User: How can a nanobody grip a surface where greasy and aromatic side chains sit among charges and exposed backbone? The target is a conserved Enterobacteriaceae protein with an FAD/NAD(P)-binding domain.

Target: MKKIAIVGAGPTGIYTLFSLLQQQTPLPISIFEQADEAGVGMPYSDEENSKMMLANIASIEIPPINCTYLEWLQKQEASHLQRYGVKKETLHDRQFLPRILLGEYFRDQFLRLVDQARQQKFAVAVYESCQVTDLQITNAGVMLATNQDLPSETFDLAVIATGHVWPDEEEATRTYFPSPWSGLMESKGRCV

Starting nanobody: QVQLVETGGGSVQAGDSLTLSCAASERLSGIFILGWYRQVPGKEREPVAALAIIVDYTNYADSVEGRFTISRDNAKNTMYLRMSSLKPEDTAVYYCAALDFGSGGDFYRYWGQGTQVTVSS

Modelled complex:
Amino acid sequence: MKKIAIVGAGPTGIYTLFSLLQQQTPLPISIFEQADEAGVGMPYSDEENSKMMLANIASIEIPPINCTYLEWLQKQEASHLQRYGVKKETLHDRQFLPRILLGEYFRDQFLRLVDQARQQKFAVAVYESCQVTDLQITNAGVMLATNQDLPSETFDLAVIATGHVWPDEEEATRTYFPSPWSGLMESKGRCV
Amino acid sequence: QVQLVETGGGSVQAGDSLTLSCAASERLSGIFILGWYRQVPGKEREPVAALAIIVDYTNYADSVEGRFTISRDNAKNTMYLRMSSLKPEDTAVYYCAALDFGSGGDFYRYWGQGTQVTVSS
Repeated sequence: MKKIAIVGAGPTGIYTLFSLLQQQTPLPISIFEQADEAGVGMPYSDEENSKMMLANIASIEIPPINCTYLEWLQKQEASHLQRYGVKKETLHDRQFLPRILLGEYFRDQFLRLVDQARQQKFAVAVYESCQVTDLQITNAGVMLATNQDLPSETFDLAVIATGHVWPDEEEATRTYFPSPWSGLMESKGRCV
Repeated sequence: QVQLVETGGGSVQAGDSLTLSCAASERLSGIFILGWYRQVPGKEREPVAALAIIVDYTNYADSVEGRFTISRDNAKNTMYLRMSSLKPEDTAVYYCAALDFGSGGDFYRYWGQGTQVTVSS
């Protein structure tokens, strides 16, 4: 049984998890997120500035997870949306909306994905406030080092899902994917 | 950095079909969202079609759903917009777009230069 690490739980990590669950073969998955909340992807750390900043993606472009972003927005209380200057009655899928709302959608959908994975017998472990600081590729697999006092683990695969920095695809190996795109998506429909 | 070049625009009659192509300088498989936007003079650029790469998903603006199809060919590093049953109101400059996550938590977007589509009555 392949043991998988996902390093980063922003949108890239969320959709990596979503894609793995569609394979229908239960896998042990460990997810490492350096922030205190996995599944957000948009910053909350500068709340006043983040509240005013728009995401640079229209709702129509955001792939659904359990529901579409627009559907999720319609389920929110009008008073909550109004905190960010969003009127529920004028929502449509071509809007560019405040980043914080998109972060809330991703967090909600991530938590639902984890619950679904566990119901489907995936062994999912989520390590928040846990920065992966190093990895070592060995003949036995991938060893991860973190900034936390965790037991050492060896993984069959590690997927780096921490941002838009695209490593050279030639660096990909059977046990190491520098991004979800370097191997995971191209082997879609097979156990990685 | 991804560079995008659109081709296939032109003038057609209402009811005709037209296929736009977008060639990328780098592999499209390294991009999170691919899409098409359009802009009518005096109006803001609007999304028309989107394709997510990591999950097999497409979406369309209501005004074009059922008539337009977005697709890609990884081997040719190209994406397409097949437009059928064209109407005069589809007249616009069409832009292909690619989107990934930028550092600092915002999406980074690459644009093509645009190609004109004109649909006559």

Advisor: It has to cover the nonpolar patches while giving partners to the polar groups it buries. Every structure and outcome here is a model's prediction, untested by experiment. Numbering runs sequentially along each chain, with no antibody scheme.

User: What do S29F in CDR1 and S103G and F107I in CDR3 do together?

Advisor: They are expected to help, and all three carry forward. Phe29 only grazes target Trp181, whereas serine's backbone hydrogen-bonded to it. Gly103 gives up a faint contact with target His164. Ile107 keeps the backbone bond to target Asn56 but loses Leu102. These contacts don't explain the gain.

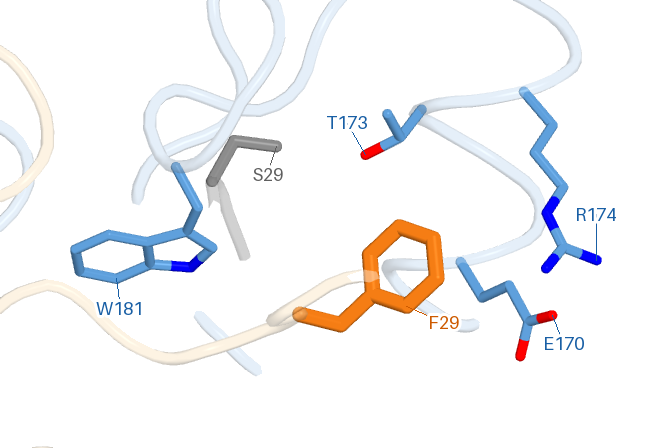
S29F near target Arg174 and Trp181, with the old side chain gray, the new one orange and target residues blue. In every panel, a dashed line is a polar contact in that particular model; the text counts only contacts that most of the models share.

User: And G30P, with A50D and Y57R in CDR2?

Advisor: This mutant scores far below the best design so far. The binder shifts, losing packing on target Glu61, Pro180 and Trp181, though Arg57 rests on target Pro64. Ala50 lay against Glu61, so an aspartate there may be repelled, but no swap is isolated.

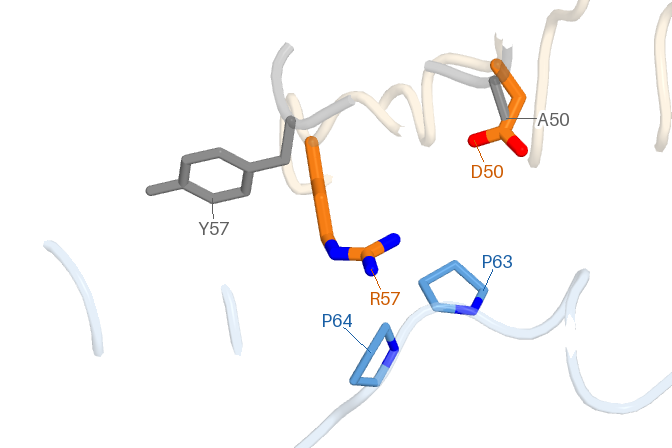
Y57R and A50D with target Pro63 and Pro64.

User: What about N59E alone, in CDR2?

Advisor: It is much less likely to bind, by the model, which finds no reliable placement. Binder Asn59 hydrogen-bonded to the backbone of target Ile60. Glutamate cannot donate a hydrogen bond as that amide can, which may be why.

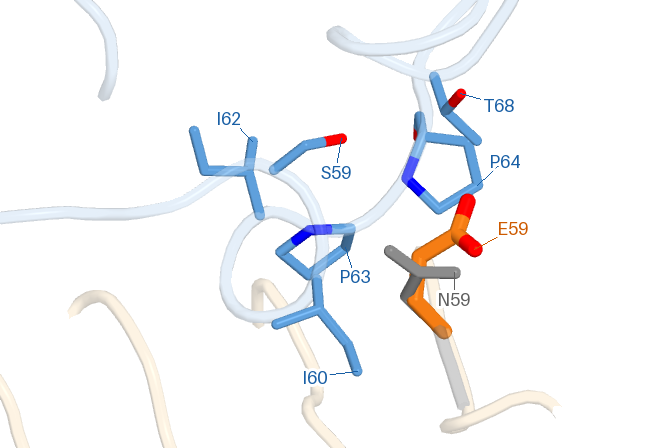
N59E overlaid on the earlier pose, beside target Ser59 and Ile60.

User: F29Y adds a hydroxyl. What happens?

Advisor: It is predicted to weaken binding sharply. The binder moves, and position 29 loses its light touch on target Trp181. So faint a contact hardly accounts for the drop.

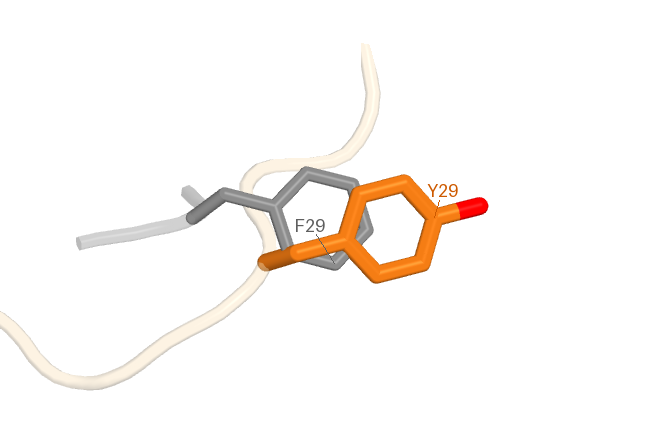
F29Y, with no target residue close enough to draw.

User: How does N59M fare?

Advisor: It is expected to hurt. Methionine packs against target Ile60 but loses the backbone hydrogen bond, suggesting that nonpolar contact cannot replace it.

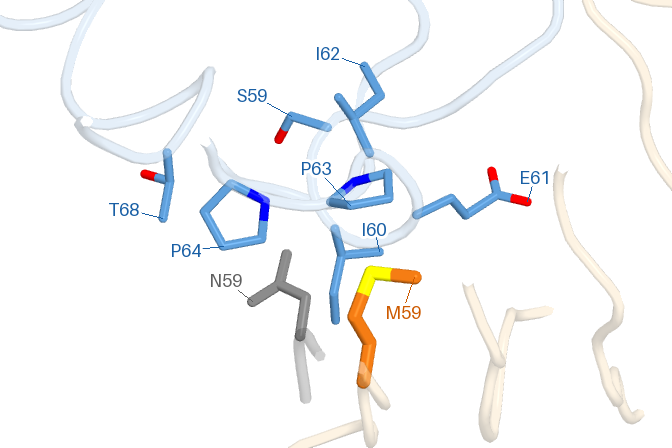
N59M beside target Ser59, Ile60 and Glu61.

User: Suppose L28Y and F32E in CDR1 come with A52T in CDR2.

Advisor: The trio is expected to reduce affinity greatly. The pose changes, and Glu32 hydrogen-bonds to target Thr12, whereas phenylalanine lay against target Tyr15 and Trp181. Thr52 adds target Tyr15 to its Pro63 contact, and Tyr28 brushes target Ser179 instead of Trp181. The blame cannot be assigned to one swap.

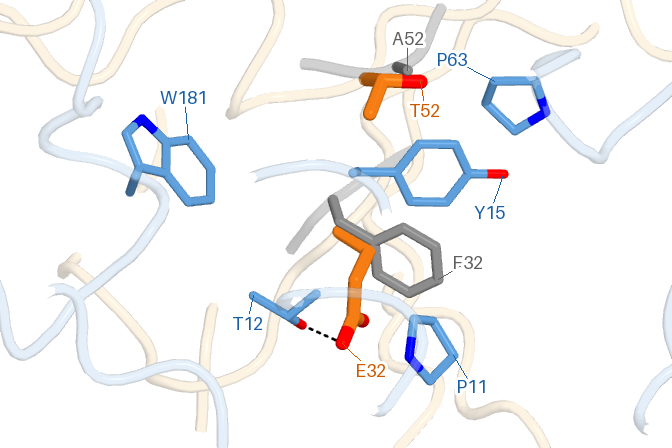
F32E and A52T with target Thr12, Tyr15, Pro63 and Trp181.

User: What does F101S do in CDR3?

Advisor: It is predicted to weaken binding severely. The ring packed on target Pro11 and Phe106, and serine keeps only Pro11. The binder shifts, picking up CDR1 contacts with target Thr12 and Pro178, but these apparently cannot replace a large hydrophobic anchor.

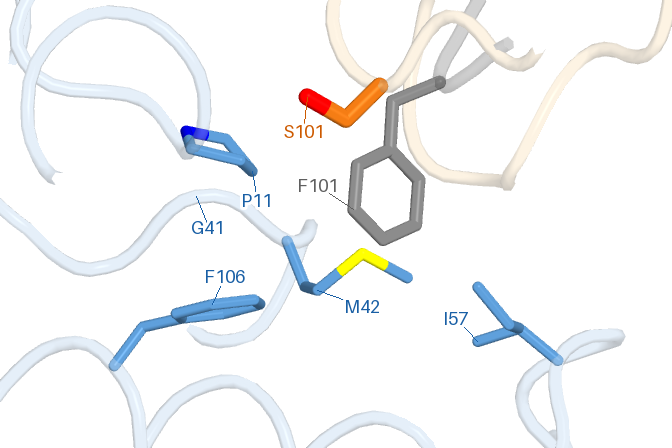
F101S with target Pro11, Ile57 and Phe106.

User: How about G30F, L51I and G105A, one in each CDR?

Advisor: The mutant scores below the best design so far. Phe30 reaches target Gly163 and His164, and binder Ile54 gains target Thr12. Position 51 still has no lasting contact, and 105 still skims the target around Met42. The added packing leaves the loss unexplained.

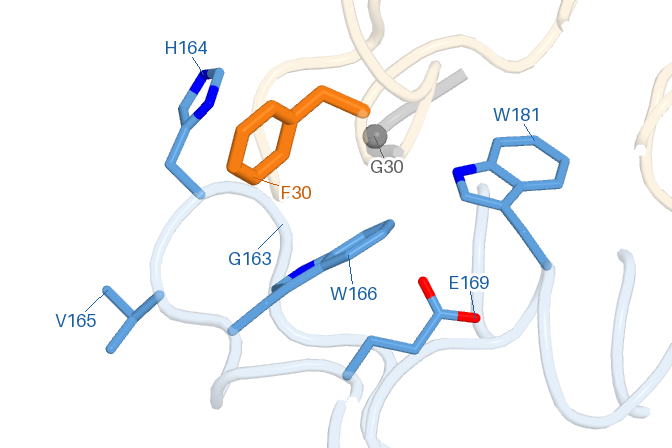
G30F with target Gly163, His164 and Trp181.

User: And G30N by itself?

Advisor: This swap is expected to hurt. Asn30 hydrogen-bonds to target Ser179, but binder Ile53 and Ile54 come off target Trp181 and Pro180. Glycine's small size or flexibility may let the neighboring loops settle.

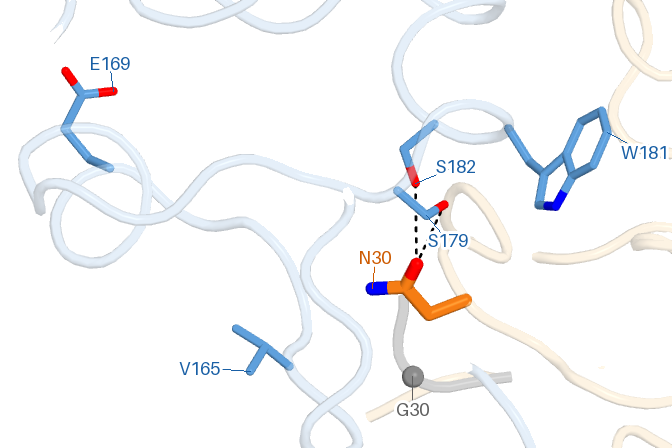
G30N with target Ser179 and Trp181.

User: What comes of I54L, Y57R and I107F?

Advisor: They are predicted to strengthen binding greatly, and all are kept. Leu54 stays on target Tyr15, trades Pro180 for Thr16 and bonds through its backbone to Ser19. Where Tyr57 only brushed two prolines, arginine packs on target Phe18 and Pro64 and hydrogen-bonds to the Ile65 backbone, a good use of its long stem and polar tip. The restored Phe107 covers target Pro11, Met42 and Ile57. Credit stays with the group, and Arg57's presence here suggests it was not the sole problem alongside G30P and A50D.

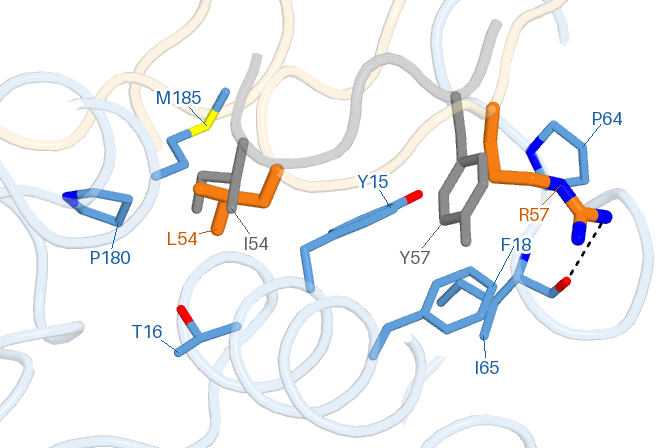
I54L and Y57R with target Tyr15, Thr16, Phe18, Pro64 and Ile65.

User: On that design, what does N59F do?

Advisor: By the model, this mutant is far less likely to bind, and it has no dependable pose. Binder Asn59 was packing on target Ile60 and bonding to the Ser59 backbone. As with glutamate and methionine, losing the small amide seems costly.

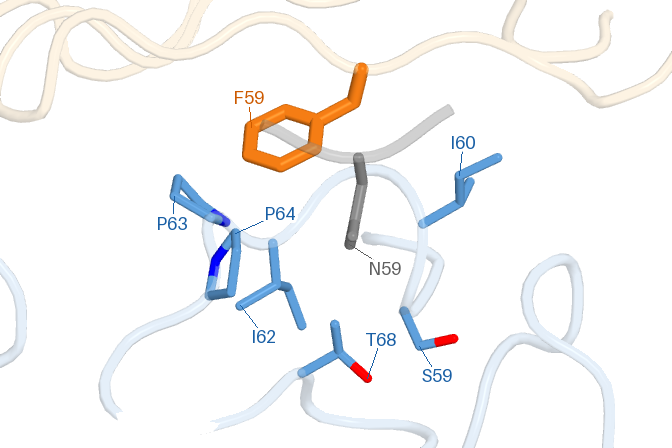
N59F beside target Ser59, Ile60 and Pro63.

User: What about G104Y in CDR3?

Advisor: Predicted binding is about unchanged, so glycine stays. Tyrosine keeps the backbone bond to target Arg99 and adds packing on Pro43, but binder Asp100 loses target His164 and Phe107 loses target Met42. The changes may cancel.

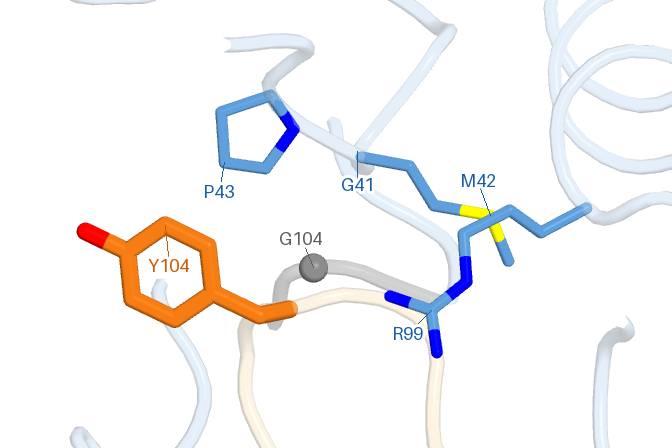
G104Y with target Met42, Pro43 and Arg99.

User: And F32D?

Advisor: It is expected to enhance affinity, and it carries forward. Phenylalanine lay on target Pro11, Thr12 and Tyr15, while aspartate packs on Thr12 and hydrogen-bonds to it. Binder Leu54 also gains target Trp181. A short polar partner may suit that threonine. Glu32 bonded there too, but it is longer and came with other swaps on a different design.

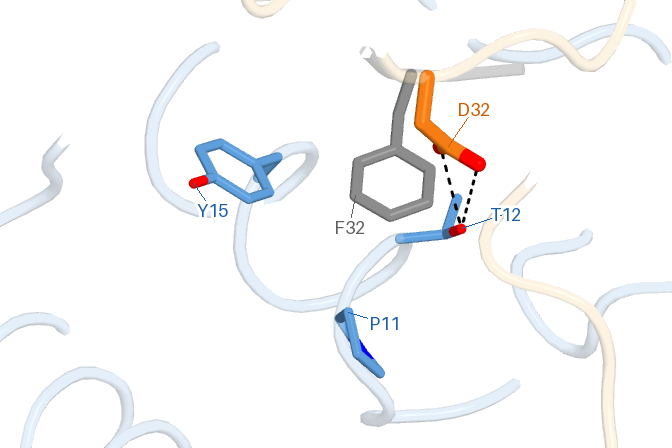
F32D with target Pro11, Thr12 and Tyr15.

User: What happens with L28I, A52R and L54I?

Advisor: The combination is expected to hurt badly, and the model cannot place it with confidence. Leu28 had no lasting contact, but Ala52 sat against target Tyr15 and Pro63, where arginine may not fit. Replacing Leu54 could also disturb its hold on target Tyr15, Thr16 and Trp181.

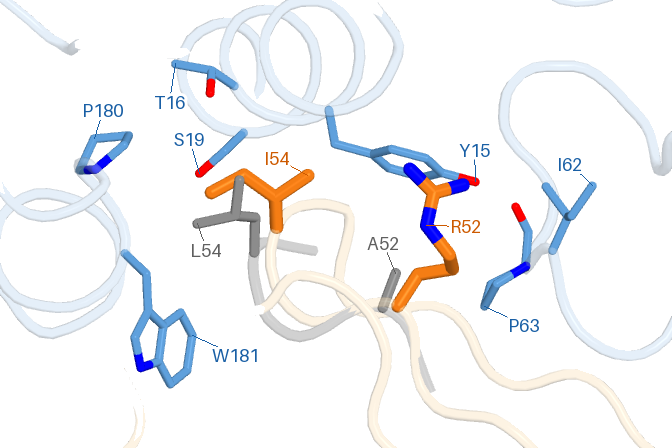
L54I and A52R overlaid on the earlier pose, with target Tyr15, Thr16, Pro63 and Trp181.

User: How do F29K, A52V and T58V fare?

Advisor: They score below the best design so far. Lys29 grazes target Ser179 rather than Ser182, while Val52 and Val58 keep their predecessors' contacts. Binder Val55 loses target Tyr15, perhaps crowded by Val52, though the cause is unresolved.

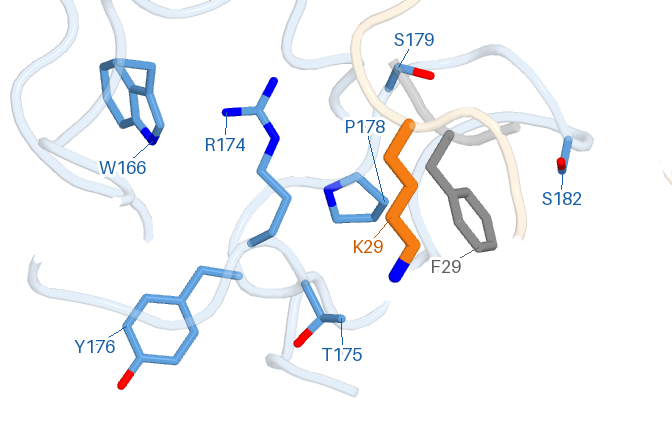
F29K with target Pro178, Ser179 and Ser182.

User: Which design comes out best overall?

Advisor: The one carrying S29F, F32D, I54L, Y57R and S103G, with position 107 back to phenylalanine. It scores far above the start, and its predicted interface is confident.

Final nanobody: QVQLVETGGGSVQAGDSLTLSCAASERLFGIDILGWYRQVPGKEREPVAALAILVDRTNYADSVEGRFTISRDNAKNTMYLRMSSLKPEDTAVYYCAALDFGGGGDFYRYWGQGTQVTVSS

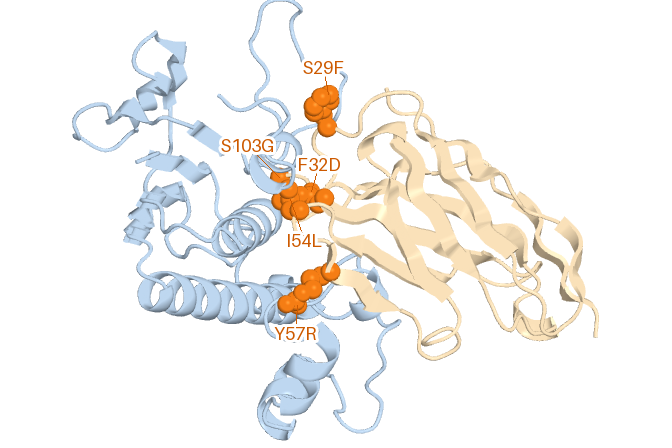
The final complex, target pale blue and binder pale orange, with side chains that differ from the start as orange spheres.

User: So what does this target want from a binder?

Advisor: The predictions favor nonpolar packing edged with hydrogen bonds. In CDR2, small Ala50 and Ala52 sit against target Pro63, while aliphatic Ile53, Leu54 and Val55 cover target Tyr15, Phe18 and Trp181. In CDR3, aromatic Phe101 lies on target Pro11 and Tyr15, and Phe107 on target Ile57 and Leu102.

Around them, binder Asp32 bonds to target Thr12, binder Asn59 and Arg57 reach target backbone, and binder Tyr37 and Arg109 pair with target Glu61.

Single swaps argue against replacing Asn59, shrinking Phe101 to serine, or putting tyrosine at 29 or asparagine at 30. Less directly, the grouped swaps warn against an acid at 50, anything larger than alanine at 52, and other replacements for Gly30.